User: The target is small ribosomal subunit protein uS10 from Desulfovibrio.

Target sequence: MTTVSSDRIRIKLKAYDYRILDKAVAEIVDTARNTGAGVAGPIPLPTNIHKYTIQRSVHVDKKSREQFEMRIHKRLMDILEPTQQTVDALGKLSLPAGVDVEIKL

Starting nanobody, numbered sequentially: QVQLQESGGGLVQAGDSLRLSCAASGRIGRIDVMGWFRQAPGKEREFVAASSWSTSYRDSVKGRFTISRNNAKNTVYLQMNSLKPEDTAVYYCVAITLTPSPSGETNRLEAYWGQGTQVTVSS

Folding the sequences together gives this model.
Amino acid sequence: MTTVSSDRIRIKLKAYDYRILDKAVAEIVDTARNTGAGVAGPIPLPTNIHKYTIQRSVHVDKKSREQFEMRIHKRLMDILEPTQQTVDALGKLSLPAGVDVEIKL
Amino acid sequence: QVQLQESGGGLVQAGDSLRLSCAASGRIGRIDVMGWFRQAPGKEREFVAASSWSTSYRDSVKGRFTISRNNAKNTVYLQMNSLKPEDTAVYYCVAITLTPSPSGETNRLEAYWGQGTQVTVSS
């Protein structure tokens, strides 16, 4: 088995919806394994919590506000000893639009 | 959809420097990674350097090679200093893009390879 790159490819995935995040992770894991690469992780990274406030009423100059929080769920994974077929297969994946991905070779 | 064009290869002596360039053109989405692999005759293609959310290098080139990127031109550069005969290889550019689907329901990861540029280092 011949590898194309270094000993691993590291991938960070982020989403507001942990269900689509974990689905995307599963697709990447399956792709890596189907091409003969190993997988370390996925592991959860600390969840970012973003709070923000909107003003509910402007006409009466009230200071009423609603506070919302958005959670950014994150996963980190490594693809071990990836082959050229692994890189090419990853380059054909379609991931849910709410999932952001960052790849380090 | 994305075309990668390498340039800057050539024949040099040990100890010399070369600068490789790779320009991306075509229908360019977000380019998440640009980088370089190399393949010596009779050997497997191997990772050299990449620019993504950080830079990464193969151990044997650290300190000698420097990757840099001009995002406005979608171009990556590999400055190769103190070249050794073992650096002789065809150098391939790679890009990994993230592109929204037409429906907007998914984002596609796509990998693109250049055609390669020969670097030969004689002793």

All structures and binding effects here are computed predictions, not measurements.

The binder's S56, in CDR2, hydrogen-bonds to the backbone of target L105. Does S56I make a stronger binder or a weaker one?

Model: A weaker one, by prediction. No reliable pose emerges, perhaps because isoleucine lacks the hydroxyl for that bond and adds bulk.

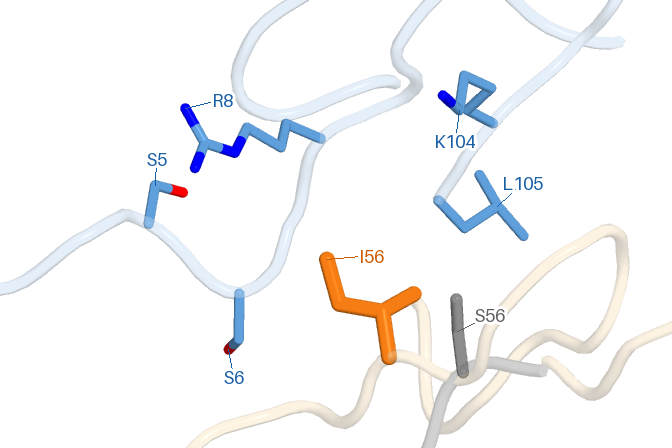
S56I near target K104 and L105, with the old side chain gray, the new one orange and target residues blue. Only one of the repeated predictions is pictured each time, with dashes for its possible hydrogen bonds; the text counts only contacts that most of the models share.

User: R30, in CDR1, forms a salt bridge with target D100 and a hydrogen bond to the V101 backbone. True or false: R30W strengthens binding.

Model: False; predicted binding weakens. The pose is uncertain, plausibly because tryptophan has no positive charge to pair with the aspartate.

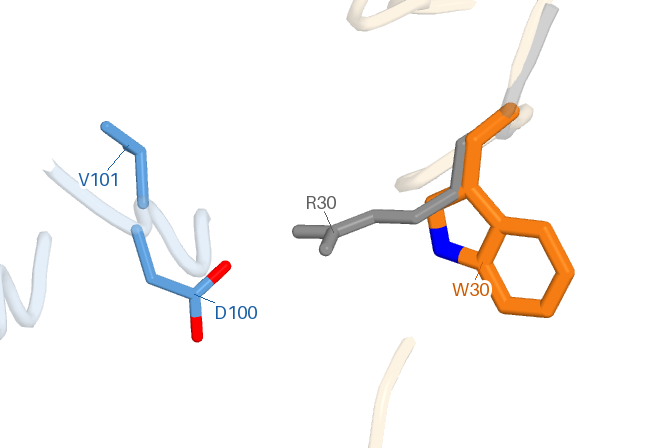
R30W near target D100 and V101.

User: S52, in CDR2, hydrogen-bonds to the backbone of target I103. Does S52L improve affinity?

Model: No, predicted affinity drops. The mutant has no dependable pose. Leucine cannot replace the hydroxyl and may crowd the target strand.

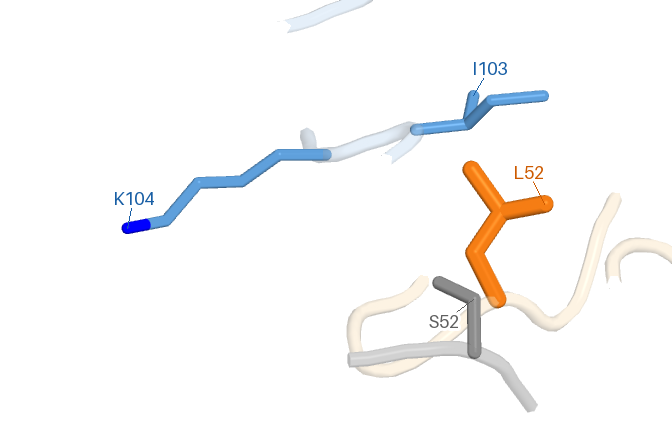
S52L near target I103 and K104.

User: What does S52I, at that same serine, do to the complex?

Model: It is predicted to weaken it, again leaving the pose unresolved. Both hydrophobic shapes fare worse, suggesting that this site suits a small polar residue.

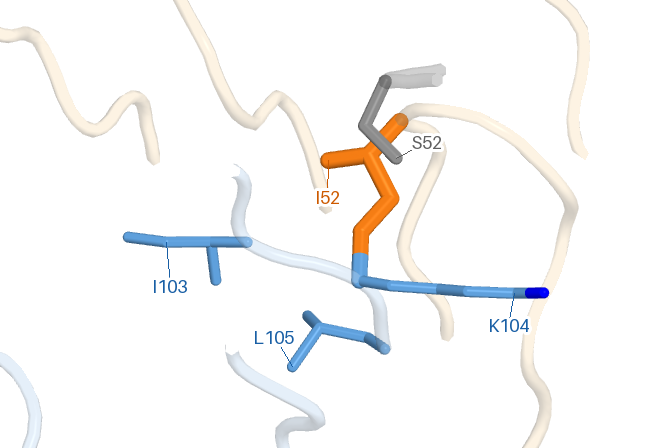
S52I near target I103, K104 and L105.

User: In CDR3, I96 packs against target I103, while E110 only grazes target G91. Is the I96F, E110R mutant stronger or weaker?

Model: Much stronger in the predictions, and it becomes the current lead. F96 keeps its contact with target I103 and reaches V87 and L90 on the helix. R110 rests against target K92 and hydrogen-bonds to the K92 and L93 backbone. The ring probably fills hydrophobic space while arginine suits carbonyls at the helix end, but this mutant cannot separate their contributions.

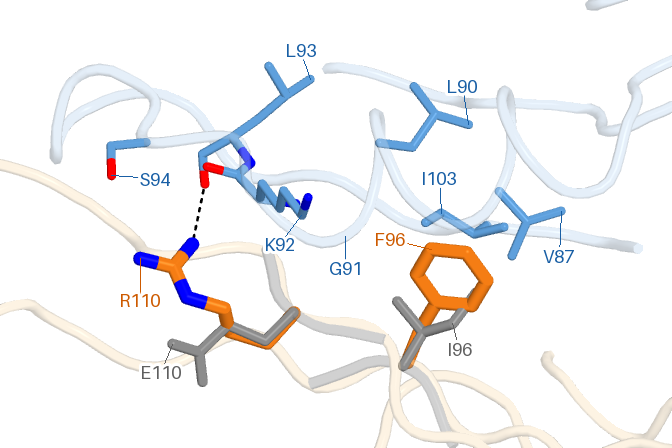
I96F and E110R near target V87, L90, K92, L93 and I103.

User: Back to R30, the partner of target D100 and V101. True or false: R30P strengthens the current lead's binding.

Model: False; modelled binding gets weaker. Proline makes no lasting target contact. Although binder F37 gains contact with target V87, binder D32 loses target E102 and I103, and binder W53 loses target K12. Proline removes the charge and may also reshape CDR1.

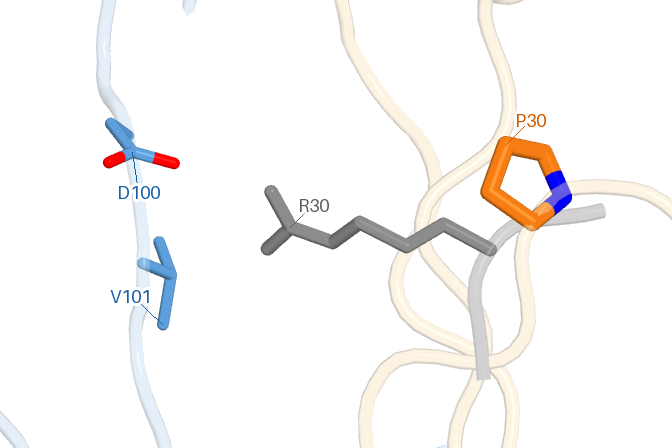
R30P near target D100 and V101.

User: A111, in CDR3, shares a backbone-to-backbone hydrogen bond with target G91. Does A111Q improve affinity?

Model: No, predicted affinity drops sharply. No convincing pose is found. Glutamine could in principle make the same backbone bond, so its longer side chain may simply not fit against the helix.

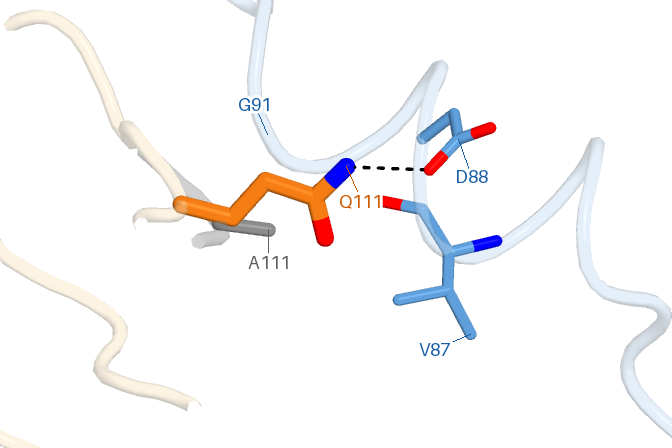
A111Q near target V87, D88 and G91.

User: F96 touches target V87, L90 and I103. What does reverting it with F96I do, keeping R110?

Model: It weakens the modelled complex. Isoleucine reaches only target I103, which binder W53 stops touching. This isolates a benefit from phenylalanine, probably its reach across to the helix.

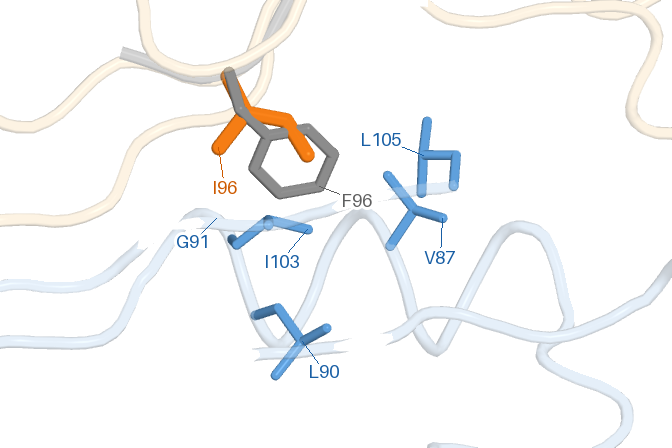
F96I near target V87, L90 and I103.

User: S54, in CDR2, hydrogen-bonds to target K104, and L98, in CDR3, brushes target D100 and V101. Do S54T and L98R together give a stronger binder or a weaker one?

Model: A far weaker one, as computed. T54 touches target K104 without the hydrogen bond. R98 forms a salt bridge with target D100 and bonds to the V101 backbone, and binder F96 and L109 gain packing. However, binder R30 loses its own bond to V101, and binder D32 loses target E102 and I103. The two arginines may compete for one site, though neither mutation is tested alone.

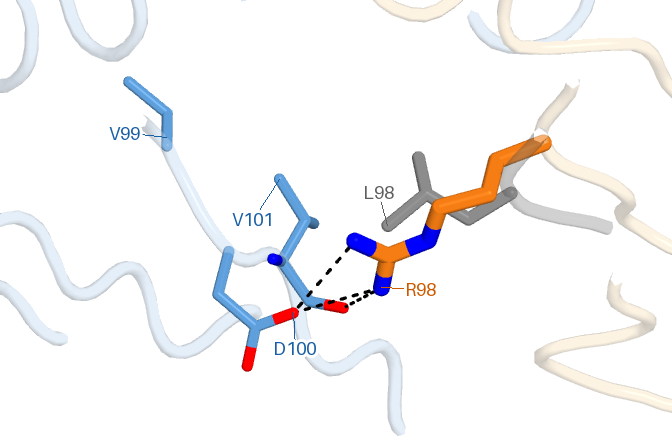
L98R near target V99, D100 and V101.

User: R110 lies against target K92 and bonds to the K92 and L93 backbone. True or false: R110F strengthens binding.

Model: False; predicted binding is far weaker. There is no trustworthy pose. Phenylalanine's side chain cannot donate hydrogen bonds, which suggests that arginine supplies more than bulk.

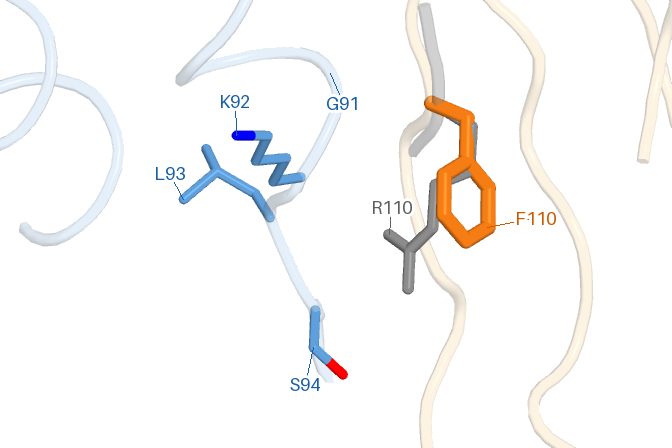
R110F near target K92 and L93.

User: S54 bonds to target K104, and E105, in CDR3, pairs backbone to backbone with target A97. Does S54T with E105D improve affinity?

Model: No, predicted affinity is about steady, so the current lead stays. T54 again trades the hydrogen bond for packing, and D105 keeps the backbone bond, which needs no particular side chain. Threonine seems tolerated, pointing to L98R as the likelier cause of the earlier drop.

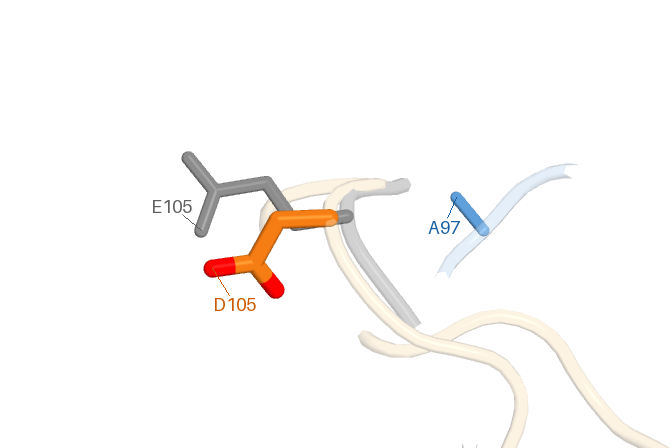
E105D near target A97.

User: L98 still makes only glancing contact with target D100 and V101. What does L98Y do to the complex?

Model: It is predicted to strengthen it, making this the current lead. Tyrosine packs against both residues and hydrogen-bonds to the backbone of target V99, while binder D59 picks up target S5. It probably fills the space better than leucine without putting a second positive charge beside binder R30.

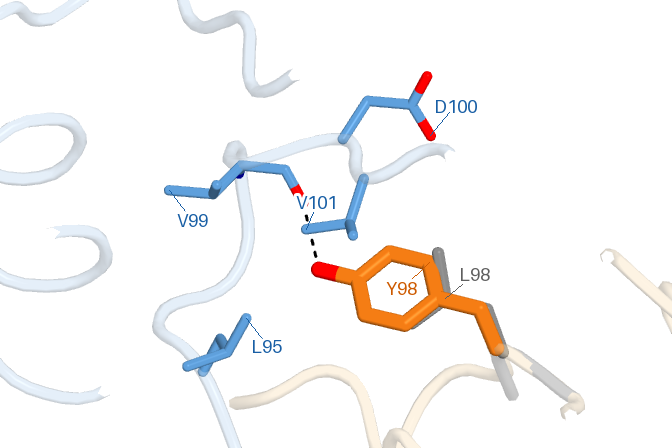
L98Y near target V99, D100 and V101.

User: F96 now touches target V87, L90, I103 and L105. Is the F96W mutant stronger or weaker?

Model: Much weaker, by prediction. Tryptophan reaches target I9 but loses L105. Binder D32 and N107 lose their bonds to the backbone of target I103 and V99, respectively, and binder D59 leaves target S5. The larger ring may push the partners out of alignment, making phenylalanine the best fit of the three residues tried.

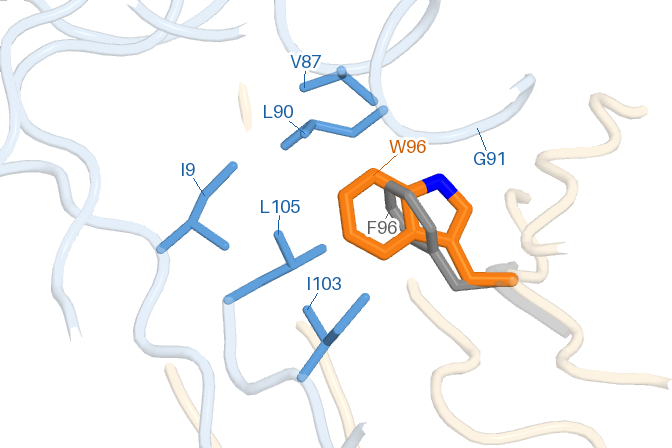
F96W near target I9, V87, L90 and I103.

User: Consider S56 again, with its bond to the target L105 backbone. True or false: S56A strengthens binding.

Model: False; computed binding falls steeply. Alanine only skims target V4 and L105. Since both a smaller and a larger nonpolar residue do worse, the hydroxyl is probably what matters.

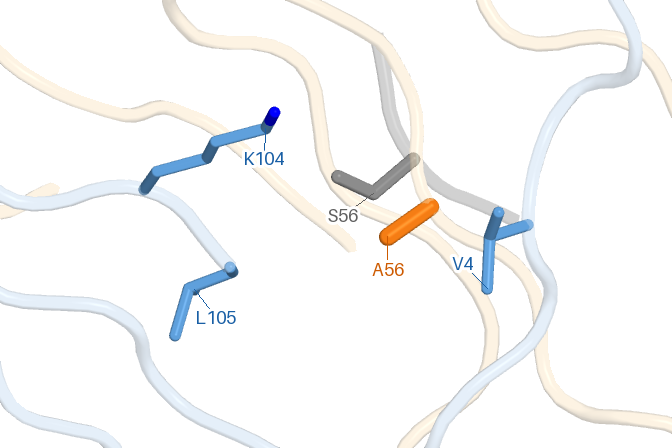
S56A near target V4, K104 and L105.

User: Does S54L, replacing the serine that bonds to target K104, improve affinity?

Model: No, predicted affinity drops. Leucine touches the lysine without a hydrogen bond. Threonine also lost that bond yet seemed tolerated, so leucine's size or lack of polarity may be the cost.

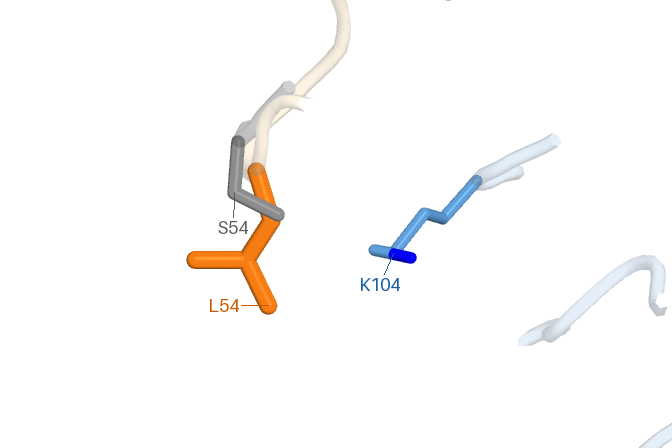
S54L near target K104.

User: In CDR3, N107 pairs backbone to backbone with target L95 and bonds to the V99 backbone, while R108 lightly touches target L93 and S94. What do N107W and R108T do together?

Model: They greatly weaken the predicted complex, and no clear pose emerges. Replacing a compact hydrogen-bonding asparagine with tryptophan could disrupt the loop's fit, but R108T may also contribute.

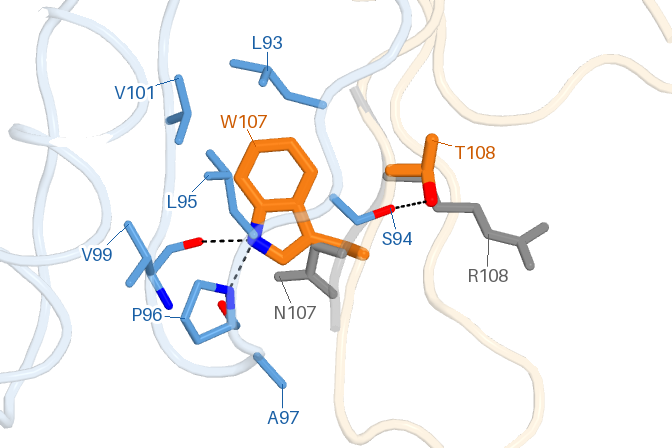
N107W and R108T near target L93, S94, L95 and V99.

User: D32, in CDR1, touches target E102 and bonds to the I103 backbone. Does D32L make a stronger binder or a weaker one?

Model: A stronger one in the predictions, and it becomes the current lead. Leucine gives up those contacts to pack against target V101 and I103. Binder S52 regains its bond to the I103 backbone, binder Y98 trades target D100 for L95, and binder D59 loses target S5. Covering hydrophobic residues and removing a negative charge beside target E102 probably outweigh the lost bond.

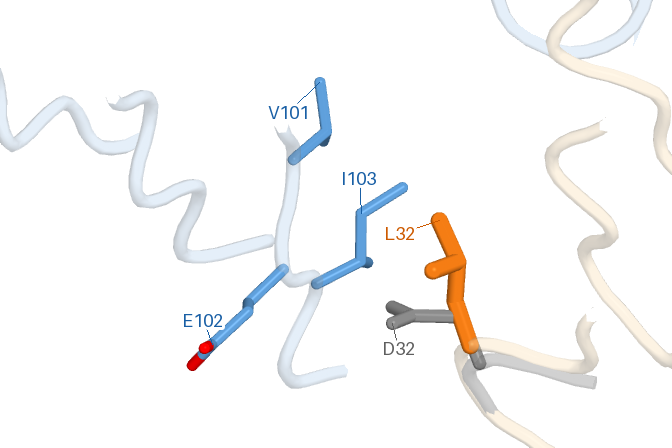
D32L near target V101, E102 and I103.

User: L109, in CDR3, packs against target L90 and I103 and pairs with the K92 and L93 backbone. True or false: L109W strengthens binding.

Model: False; modelled binding gets far weaker. Tryptophan keeps those contacts and adds target I11, I28, L93 and V101. Yet binder S52 loses its bond to target I103, binder F96 loses target L90, and binder Y98 stops packing against target V99. The large ring seems to gain its contacts by displacing its neighbours.

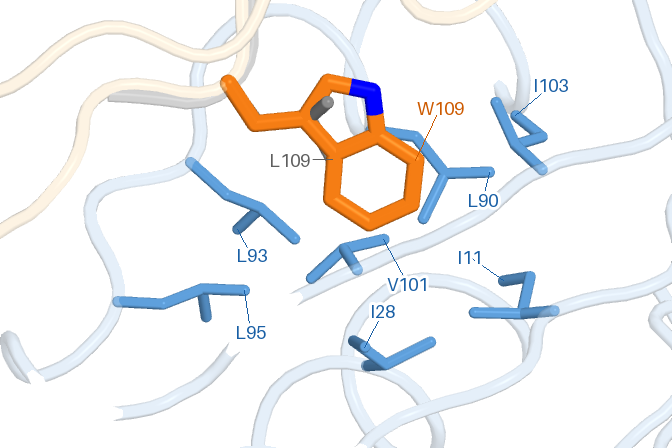
L109W near target I11, I28, L90, L93, V101 and I103.

User: Which design is best overall, and what does this target want from a binder?

Model: The best carries D32L, I96F, L98Y and E110R. It is predicted to bind far better than the starting nanobody, with a confidently modelled interface.

Final sequence: QVQLQESGGGLVQAGDSLRLSCAASGRIGRILVMGWFRQAPGKEREFVAASSWSTSYRDSVKGRFTISRNNAKNTVYLQMNSLKPEDTAVYYCVAFTYTPSPSGETNRLRAYWGQGTQVTVSS

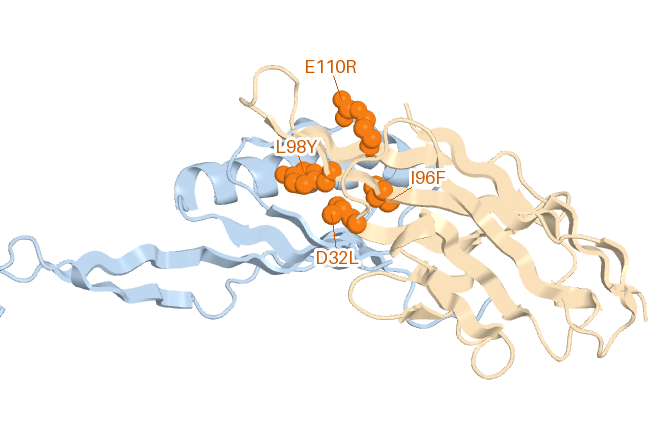
The final complex, with the target pale blue, the binder pale orange and the mutated side chains as orange spheres.

The predictions favor well-fitted hydrophobic cover of target V87, L90, L95, V101 and I103. On the binder, that means leucine at 32 and 109, phenylalanine at 96, and tyrosine at 98, which also bonds to the target backbone.

Around that core, they favor polar partners. Binder R30 pairs with target D100, and binder R110 bonds to the backbone of target K92 and L93. The binder's serines at 52, 54 and 56 bond along target I103 to L105, with threonine apparently acceptable at 54. CDR3 grips the target backbone from G91 to V99 through binder E105, N107, L109 and A111, with alanine preferred to glutamine at 111.

The predictions argue against making those serines or arginines nonpolar, against tryptophan at binder positions 96 and 109, and probably against a second arginine near target D100. Extra contacts appear to help most when the surrounding interface stays in place.